# Side-chain preferences at a nanobody–thioredoxin interface

## The starting design

The starting design was a 119-residue nanobody (VHH) that sat against bacterial thioredoxin using its CDR loops and part of its framework. All structures and outcomes described here were computed, so they are predictions of binding rather than measurements.

Target sequence: MLIDFKDEEFETKIKNEDISVVQFSAEWCAPCKSLKPIMDKFSDSYKDKANFYYADIENGGINTGSAAGVRGVPTVIVYKKGVEVDRKVGGVAESQMKEFLDKNI

Starting nanobody: QVQLQESGGGLVQAGGSLRLSCAASGSKHEAYSFGWYRQAPGKEREFVAAISSGGSIRYRDSVKGRFTISRDNAKNTVYLQMNSLKPEDTAVYYCAAFYNEGHTSIIYWGQGTQVTVSS

Backbone model:
């Protein structure tokens, strides 16, 4: 399952990891809710290759989202050693998300 | 294209009250969420309160019981009633509106309104 982080904890963990995947989301965002079970599944599938996180841009993740230029949710960003390497904006089908993750992990 | 206009900020003595308003225009759809955020000089922006279209409400712990968020869906407007104000509430207050647009929820921000609470 995705790991919840606040801005301060989020930055310290992401900067120290080889590959991190972050779903930026909001609690009442319908496409975010649809994507979350897909990303929870992938967090298990890729657990040996990347750490998967959930960042609430309406609360504890607002500053991390702003620093990343997130203007819409859901947005999934792949970080390598704390540096963004790719992102996917919007809710997508499971196969599209798998293609995105395979490309970047 | 959604535009947000905040109003109601100002200077107030500690213990006083202010009411912030934020009107959203330029969308045919109701915002699924409005929120109030604030940023004091030299600090990060922080969450204050949020309200969904269905009336669910969240508050930052430090403002519970003093601040009340409400919305008027017909006017596409969100309000923040701020009572028992403290100097620590001094900040620029921003409203945000969240809209579902297909498979993405888009975030729109206002320009902010200054709230200054003197001791």

Residues are numbered sequentially along each chain, not by an antibody scheme, and belong to the nanobody unless assigned to the target.

Tyr32 and Ser33 of CDR1 gathered around target Trp28, together with Ala50, Ser52, Ser56 and Arg58 of CDR2. Beside this ring lay an acidic patch, where Arg58 formed salt bridges with target Glu27 and Asp56, and Ser33 hydrogen-bonded to target Glu58. In CDR3, His103, Ser105 and Ile107 paired backbone to backbone with target Gly91, Val73 and Arg71, respectively. Framework residues Tyr37, Glu44, Arg45, Phe47 and Trp109 covered the target between Glu58 and Asn63.

Each mutant was made from, and compared with, the best design at that point, termed the parent.

## The CDR3 strand and the surroundings of target Trp28

The edit of Ile107 to Leu was predicted to be tolerated, with no gain over the parent. Leucine kept the backbone pairing and packing with target Arg71, although packing on target Ile57 and the Ser33 hydrogen bond were lost. Neither lost contact seemed essential in this setting.

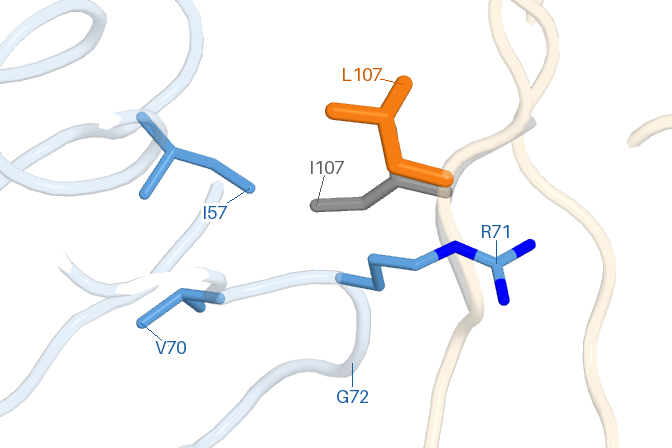
Ile107 to Leu, with the old side chain in gray, the new one in orange, and target Ile57, Val70, Arg71 and Gly72 in blue. Here and below, any dashes link polar atoms that lie close in one sampled model; the description keeps to bonds found in a majority of the models.

A mutant combining Ser33 to Lys with Ile107 to Glu ranked far worse. Ser33 had touched target Trp28 and Glu58, and Ile107 target Ile57 and Arg71, but the new complex could not be modelled reliably. This mutant alone could not assign the loss to either edit.

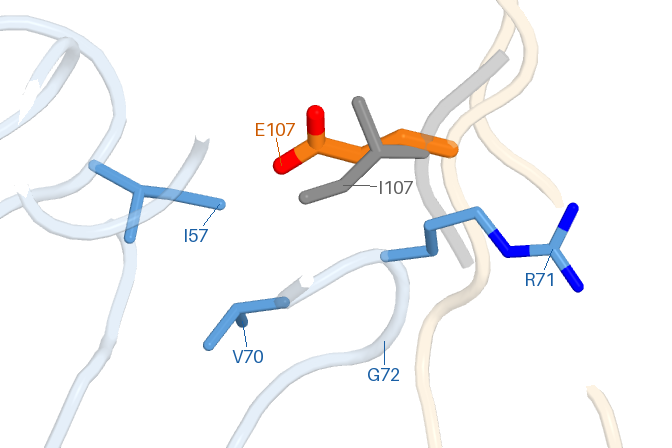
Ile107 to Glu, shown with target Ile57, Val70, Arg71 and Gly72.

With Ile106 to Gln, predicted affinity was lower. Both side chains only grazed target Arg71 and Gly72, so local contacts did not explain the result. Farther away, Glu44 gained a hydrogen bond to target Asn63, while Tyr32, Ser33 and Ser56 lost contacts with target Cys29, Glu58 and Trp28, respectively, suggesting an indirect effect on how the nanobody sat.

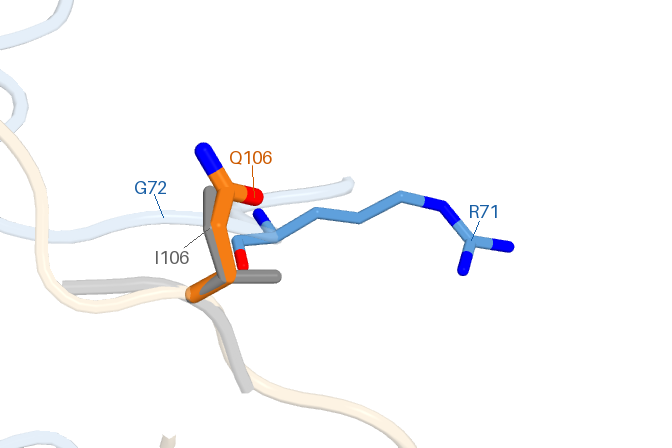
Ile106 to Gln beside target Arg71 and Gly72.

Changing Arg58 to Tyr was predicted to be highly damaging. Arginine had bridged target Glu27 and Asp56 while lying against target Trp28, and the mutant had no dependable placement. Tyrosine cannot form those salt bridges, and its rigid ring may also have fitted poorly.

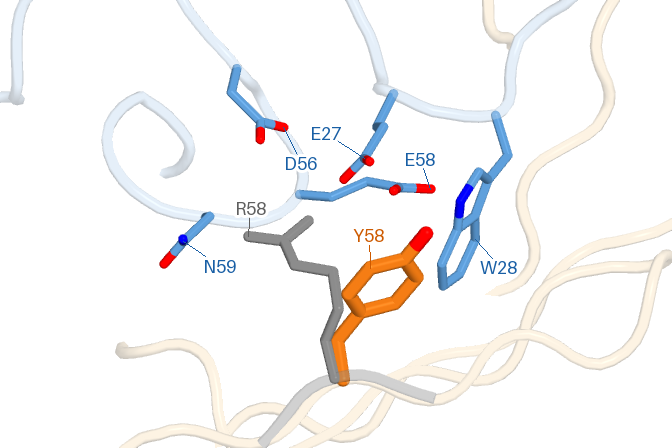
Arg58 to Tyr, laid onto the parent's pose, with target Glu27, Trp28, Asp56 and Glu58.

The paired CDR2 edits Ser56 to Ile and Ile57 to Leu left the ranking about the same and were not kept. Ile56 rested on target Trp28 as serine had, and the nanobody's residue 57 made no lasting target contact in either form. Extra hydrophobic bulk at this edge apparently added little.

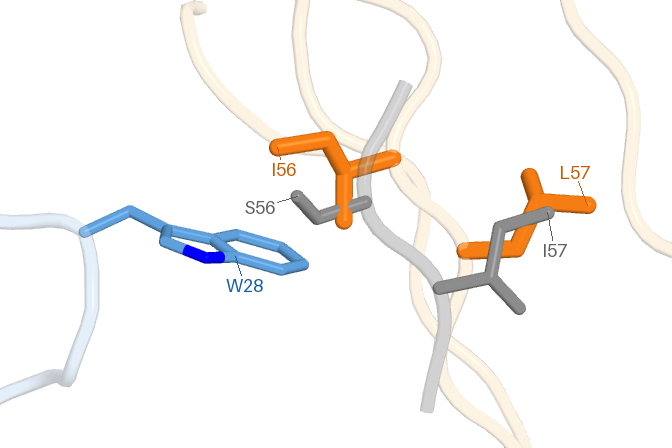
Ser56 to Ile and Ile57 to Leu, shown with target Trp28.

Made alone, Ile107 to Glu gave a mutant predicted to bind far worse. No trustworthy pose emerged, but a likely cause was the cost of placing a carboxylate where isoleucine had met target Ile57, even with target Arg71 nearby. This edit was sufficient to account for the earlier loss in combination with Lys33, leaving the lysine's own effect unknown.

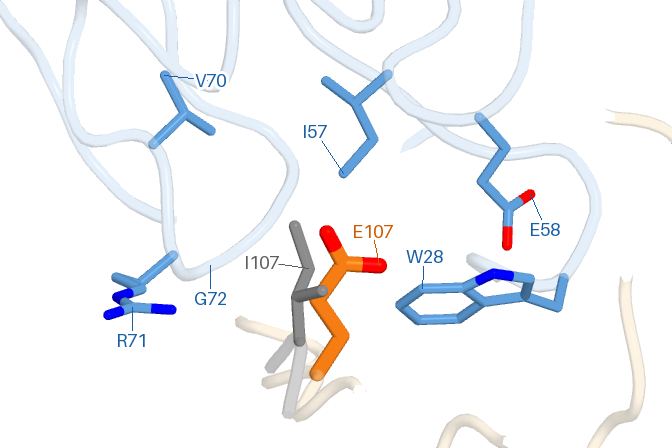
Ile107 to Glu among target Trp28, Ile57, Glu58 and Arg71.

Tyr32 to Phe together with Ile107 to Val was predicted to be harmful. The edits removed a hydroxyl from the ring lying on target Trp28 and Cys29 and shortened the side chain lying on target Ile57 and Arg71. Both were conservative, yet the pose became uncertain, and their effects could not be separated.

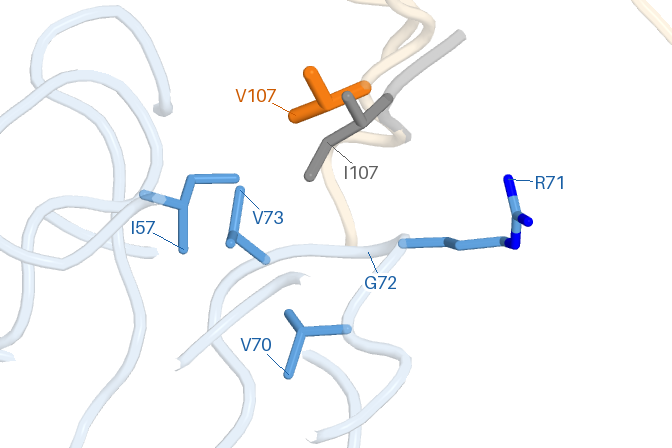
Ile107 to Val, with target Ile57 and the stretch from Val70 to Val73.

Predicted affinity was essentially unchanged by Thr104 to Met, and the parent was retained. Methionine preserved the packing on target Gly72 and Gly90 and reached target Val89. Any benefit may have been offset by loss of the Ser33 hydrogen bond and the salt bridge from Arg58 to target Asp56.

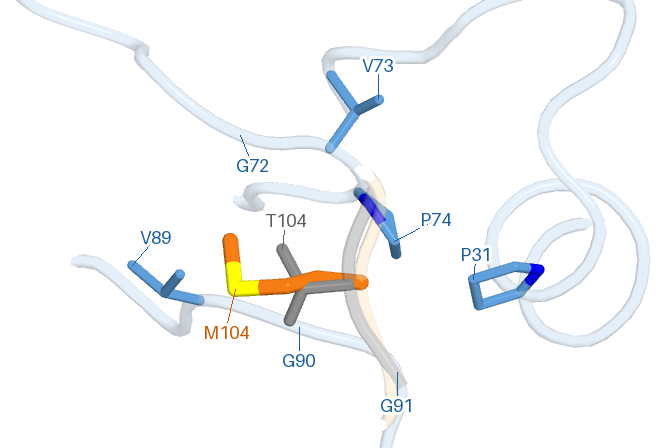
Thr104 to Met, with target residues including Gly72, Val89 and Gly90.

## The acidic patch and its neighbours

In CDR3, Phe98 to His ranked worse. Phenylalanine had covered target Ile57 and Glu58, whereas histidine lay against target Trp28 in a shifted pose. Ser105 and Ile107 also met that tryptophan, while Tyr32 and Ser33 lost it. The smaller, more polar ring was perhaps less able to hold the original arrangement.

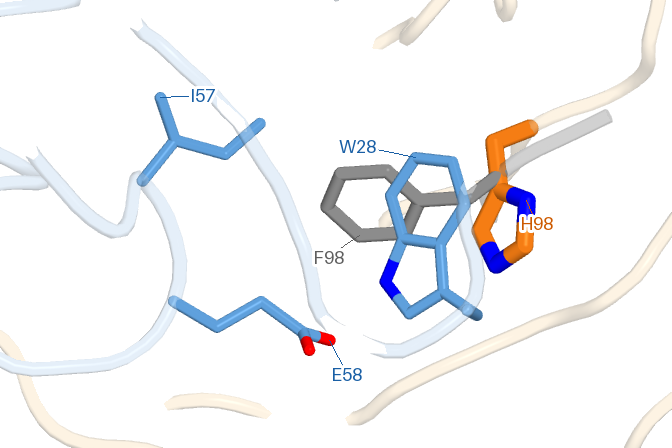
Phe98 to His with target Trp28, Ile57 and Glu58.

Phe98 to Tyr was predicted to be harmless but did not displace the parent. Tyrosine made only glancing contact with target Ile57 and Glu58. Ser33 lost its hydrogen bond, and Tyr32 gained one to the backbone of target Trp28. Taken with the histidine result, this suggested a preference for a six-membered aromatic ring.

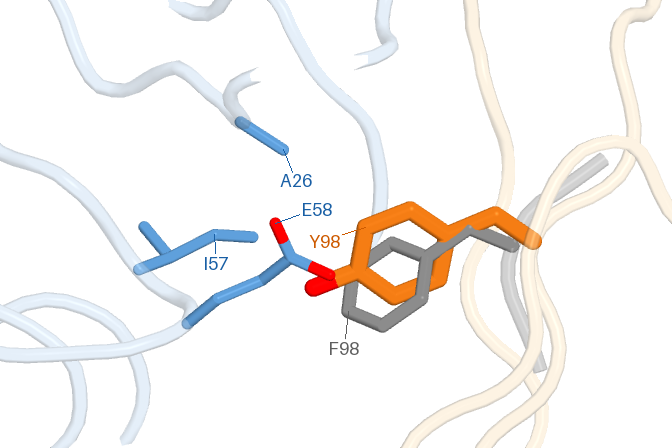
Phe98 to Tyr near target Ala26, Ile57 and Glu58.

The mutant carrying Ala50 to Met was predicted to bind worse. Alanine had sat directly against target Trp28, so a longer side chain may have crowded the ring, although the modelled complex was too uncertain to show this.

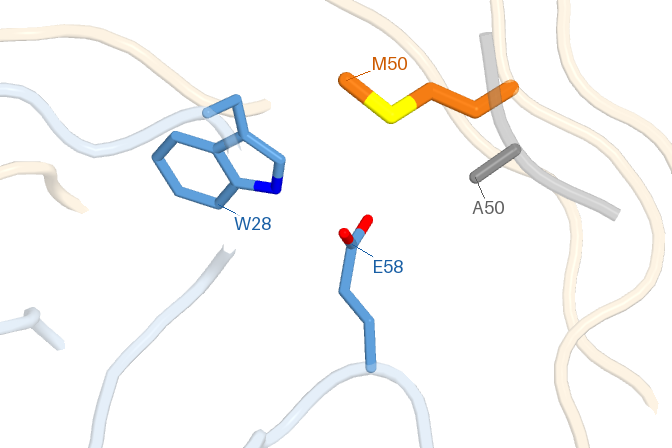
Ala50 to Met beside target Trp28 and Glu58.

Editing Ile106 to Asp lowered predicted affinity sharply and left no well-defined pose. The slight contact of isoleucine with target Arg71 and Gly72 did not explain so large a loss. Since glutamine had also ranked worse, a hydrophobic, β-branched residue here may have supported the shape of CDR3 itself.

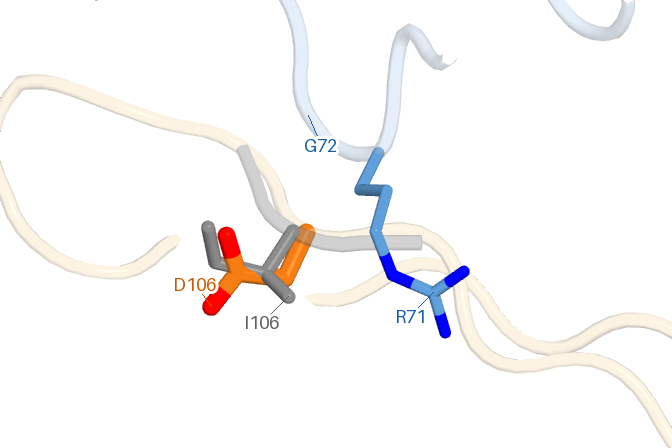
Ile106 to Asp beside target Arg71 and Gly72.

Arg58 to Ile ranked below the parent, and the nanobody could not be placed with confidence. Like tyrosine, isoleucine had no means of replacing the salt bridges to target Glu27 and Asp56, which pointed to a need for positive charge.

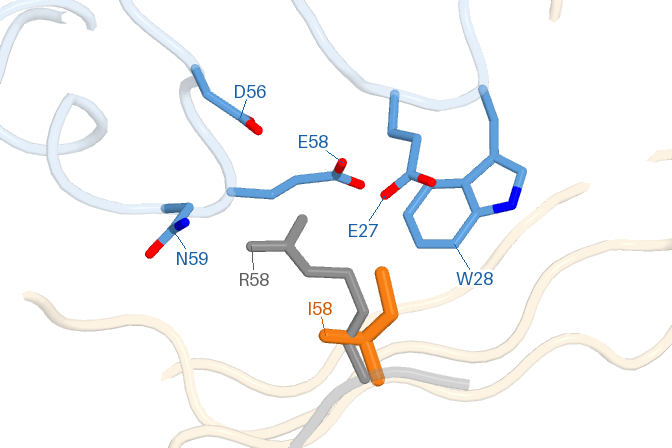
Arg58 to Ile with target Glu27, Trp28, Asp56 and Glu58.

Arg58 to Lys was predicted to be advantageous, and this mutant became the parent. Lysine kept the salt bridge to target Glu27 and the packing on target Trp28, but exchanged target Asp56 for Glu58 as a partner, while Ser33 lost its hydrogen bond to that glutamate. A shorter side chain that retained the charge appeared to suit the spacing of these carboxylates.

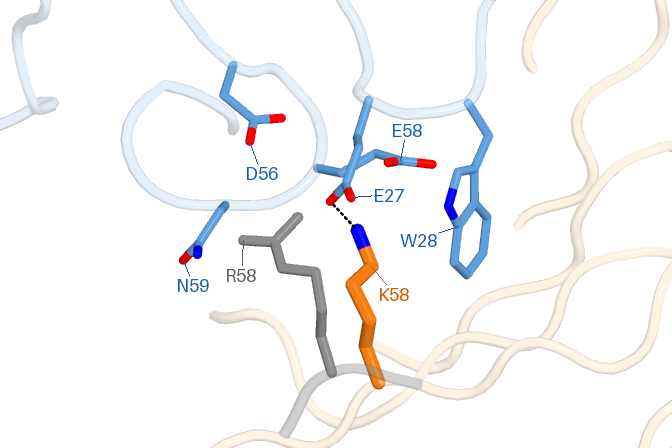
Arg58 to Lys with target Glu27, Trp28, Asp56 and Glu58.

## The target loops facing CDR3 and CDR1

On the Lys58 parent, Ile107 to Phe ranked worse. The ring kept the contacts of isoleucine and added target Val70 and Gly72, but Tyr32 lost target Cys29 and Lys58 lost its salt bridge to target Glu58. Accommodating the larger residue may have disturbed the rest of the interface.

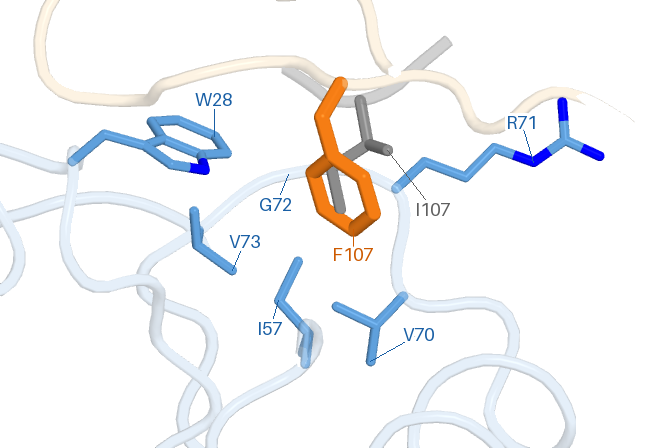
Ile107 to Phe, with target residues including Ile57, Val70, Arg71 and Gly72.

Combining His103 to Tyr with Ile107 to Glu was predicted to be very harmful. The original residues had paired with the backbone of target Gly91 and Arg71, and the mutant yielded no reliable structure. Because Glu107 had already caused a large loss alone, little could be inferred about Tyr103.

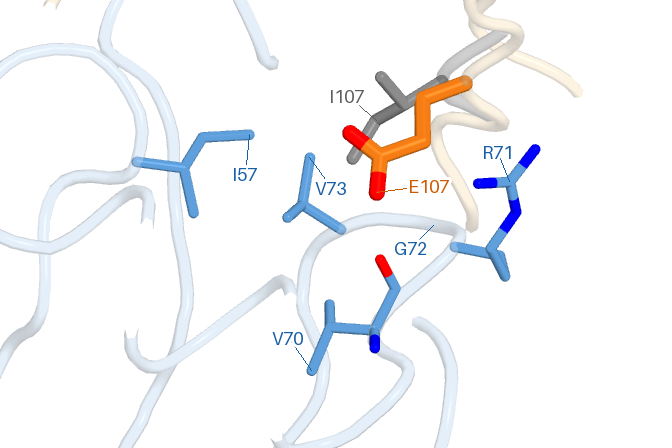
Ile107 to Glu, with target Ile57 and the segment from Val70 to Val73.

The mutant with Thr104 to Val and Ser105 to Phe was predicted to bind far better, and both edits were carried forward. Valine kept target Gly72 and Gly90 and added target Val73. Phe105 retained the backbone pairing with that valine and the contact with target Cys29, while extending onto target Trp28 and Pro31.

Nearby, Phe98 gained target Trp28, Ile107 gained target Gly72, and Tyr37 exchanged packing on target Glu58 for a hydrogen bond to the backbone of target Ile57. Tyr32 and Arg45 lost some packing. Fuller burial of a nonpolar surface plausibly explained the gain, although neither edit was tested alone.

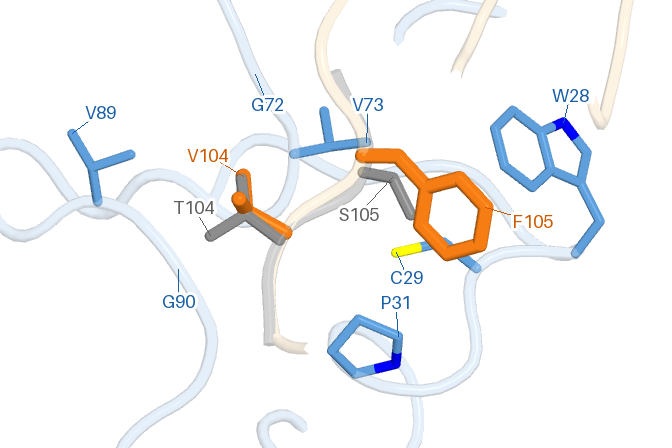
Thr104 to Val and Ser105 to Phe, with target Trp28, Cys29, Pro31, Gly72, Val73 and Gly90.

With Ser33 to Arg, predicted affinity was much higher than that of the new parent, and the edit was kept. Serine had by then only rested on target Trp28. Arginine maintained that contact and formed a salt bridge with target Glu58, whose backbone also gained a hydrogen bond from Lys58. These interactions apparently outweighed the new proximity of Glu44 to the similarly charged target Glu8.

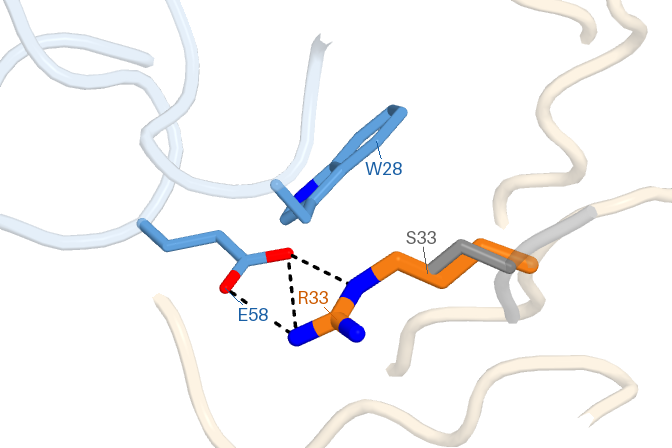
Ser33 to Arg with target Trp28 and Glu58.

## The interface as a whole

The best design carried Ser33 to Arg, Arg58 to Lys, Thr104 to Val and Ser105 to Phe. It ranked far better than the starting nanobody, and its interface was predicted with confidence.

Final sequence: QVQLQESGGGLVQAGGSLRLSCAASGSKHEAYRFGWYRQAPGKEREFVAAISSGGSIKYRDSVKGRFTISRDNAKNTVYLQMNSLKPEDTAVYYCAAFYNEGHVFIIYWGQGTQVTVSS

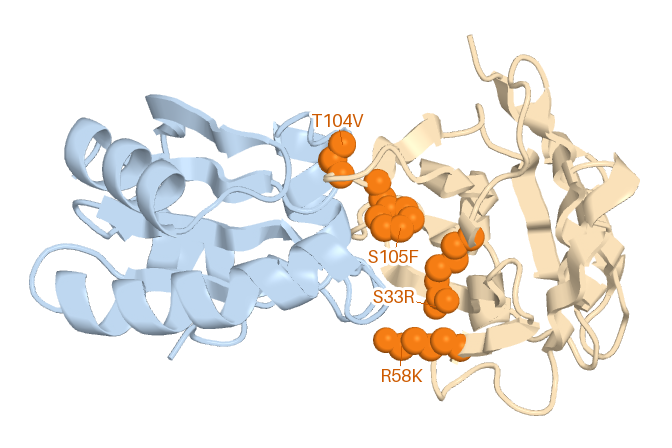
The final complex, with the target in pale blue, the nanobody in pale orange, and side chains that differ from the start as orange spheres.

The predictions favored a binder that brought positive charge to the acidic patch and nonpolar side chains to the surface around target Trp28. Arg33 and Lys58 supplied the charge, both ultimately pairing with target Glu58. Tyr32, Phe98 and Phe105 provided aromatic packing on the tryptophan, with Phe105 favored jointly with Val104, and tyrosine tolerated at position 98. These contacts rested on the CDR3 backbone pairing with target Arg71, Val73 and Gly91, and on framework contacts with target Ile62 and Asn63.

Elsewhere, the predictions favored keeping position 50 small, position 106 as isoleucine, and position 107 as isoleucine or leucine. They argued against uncharged residues at 58, methionine at 50, histidine at 98, polar or acidic residues at 106, and phenylalanine or especially glutamate at 107. Added contact did not by itself raise predicted affinity, so a larger side chain is best judged by its effect on the whole interface.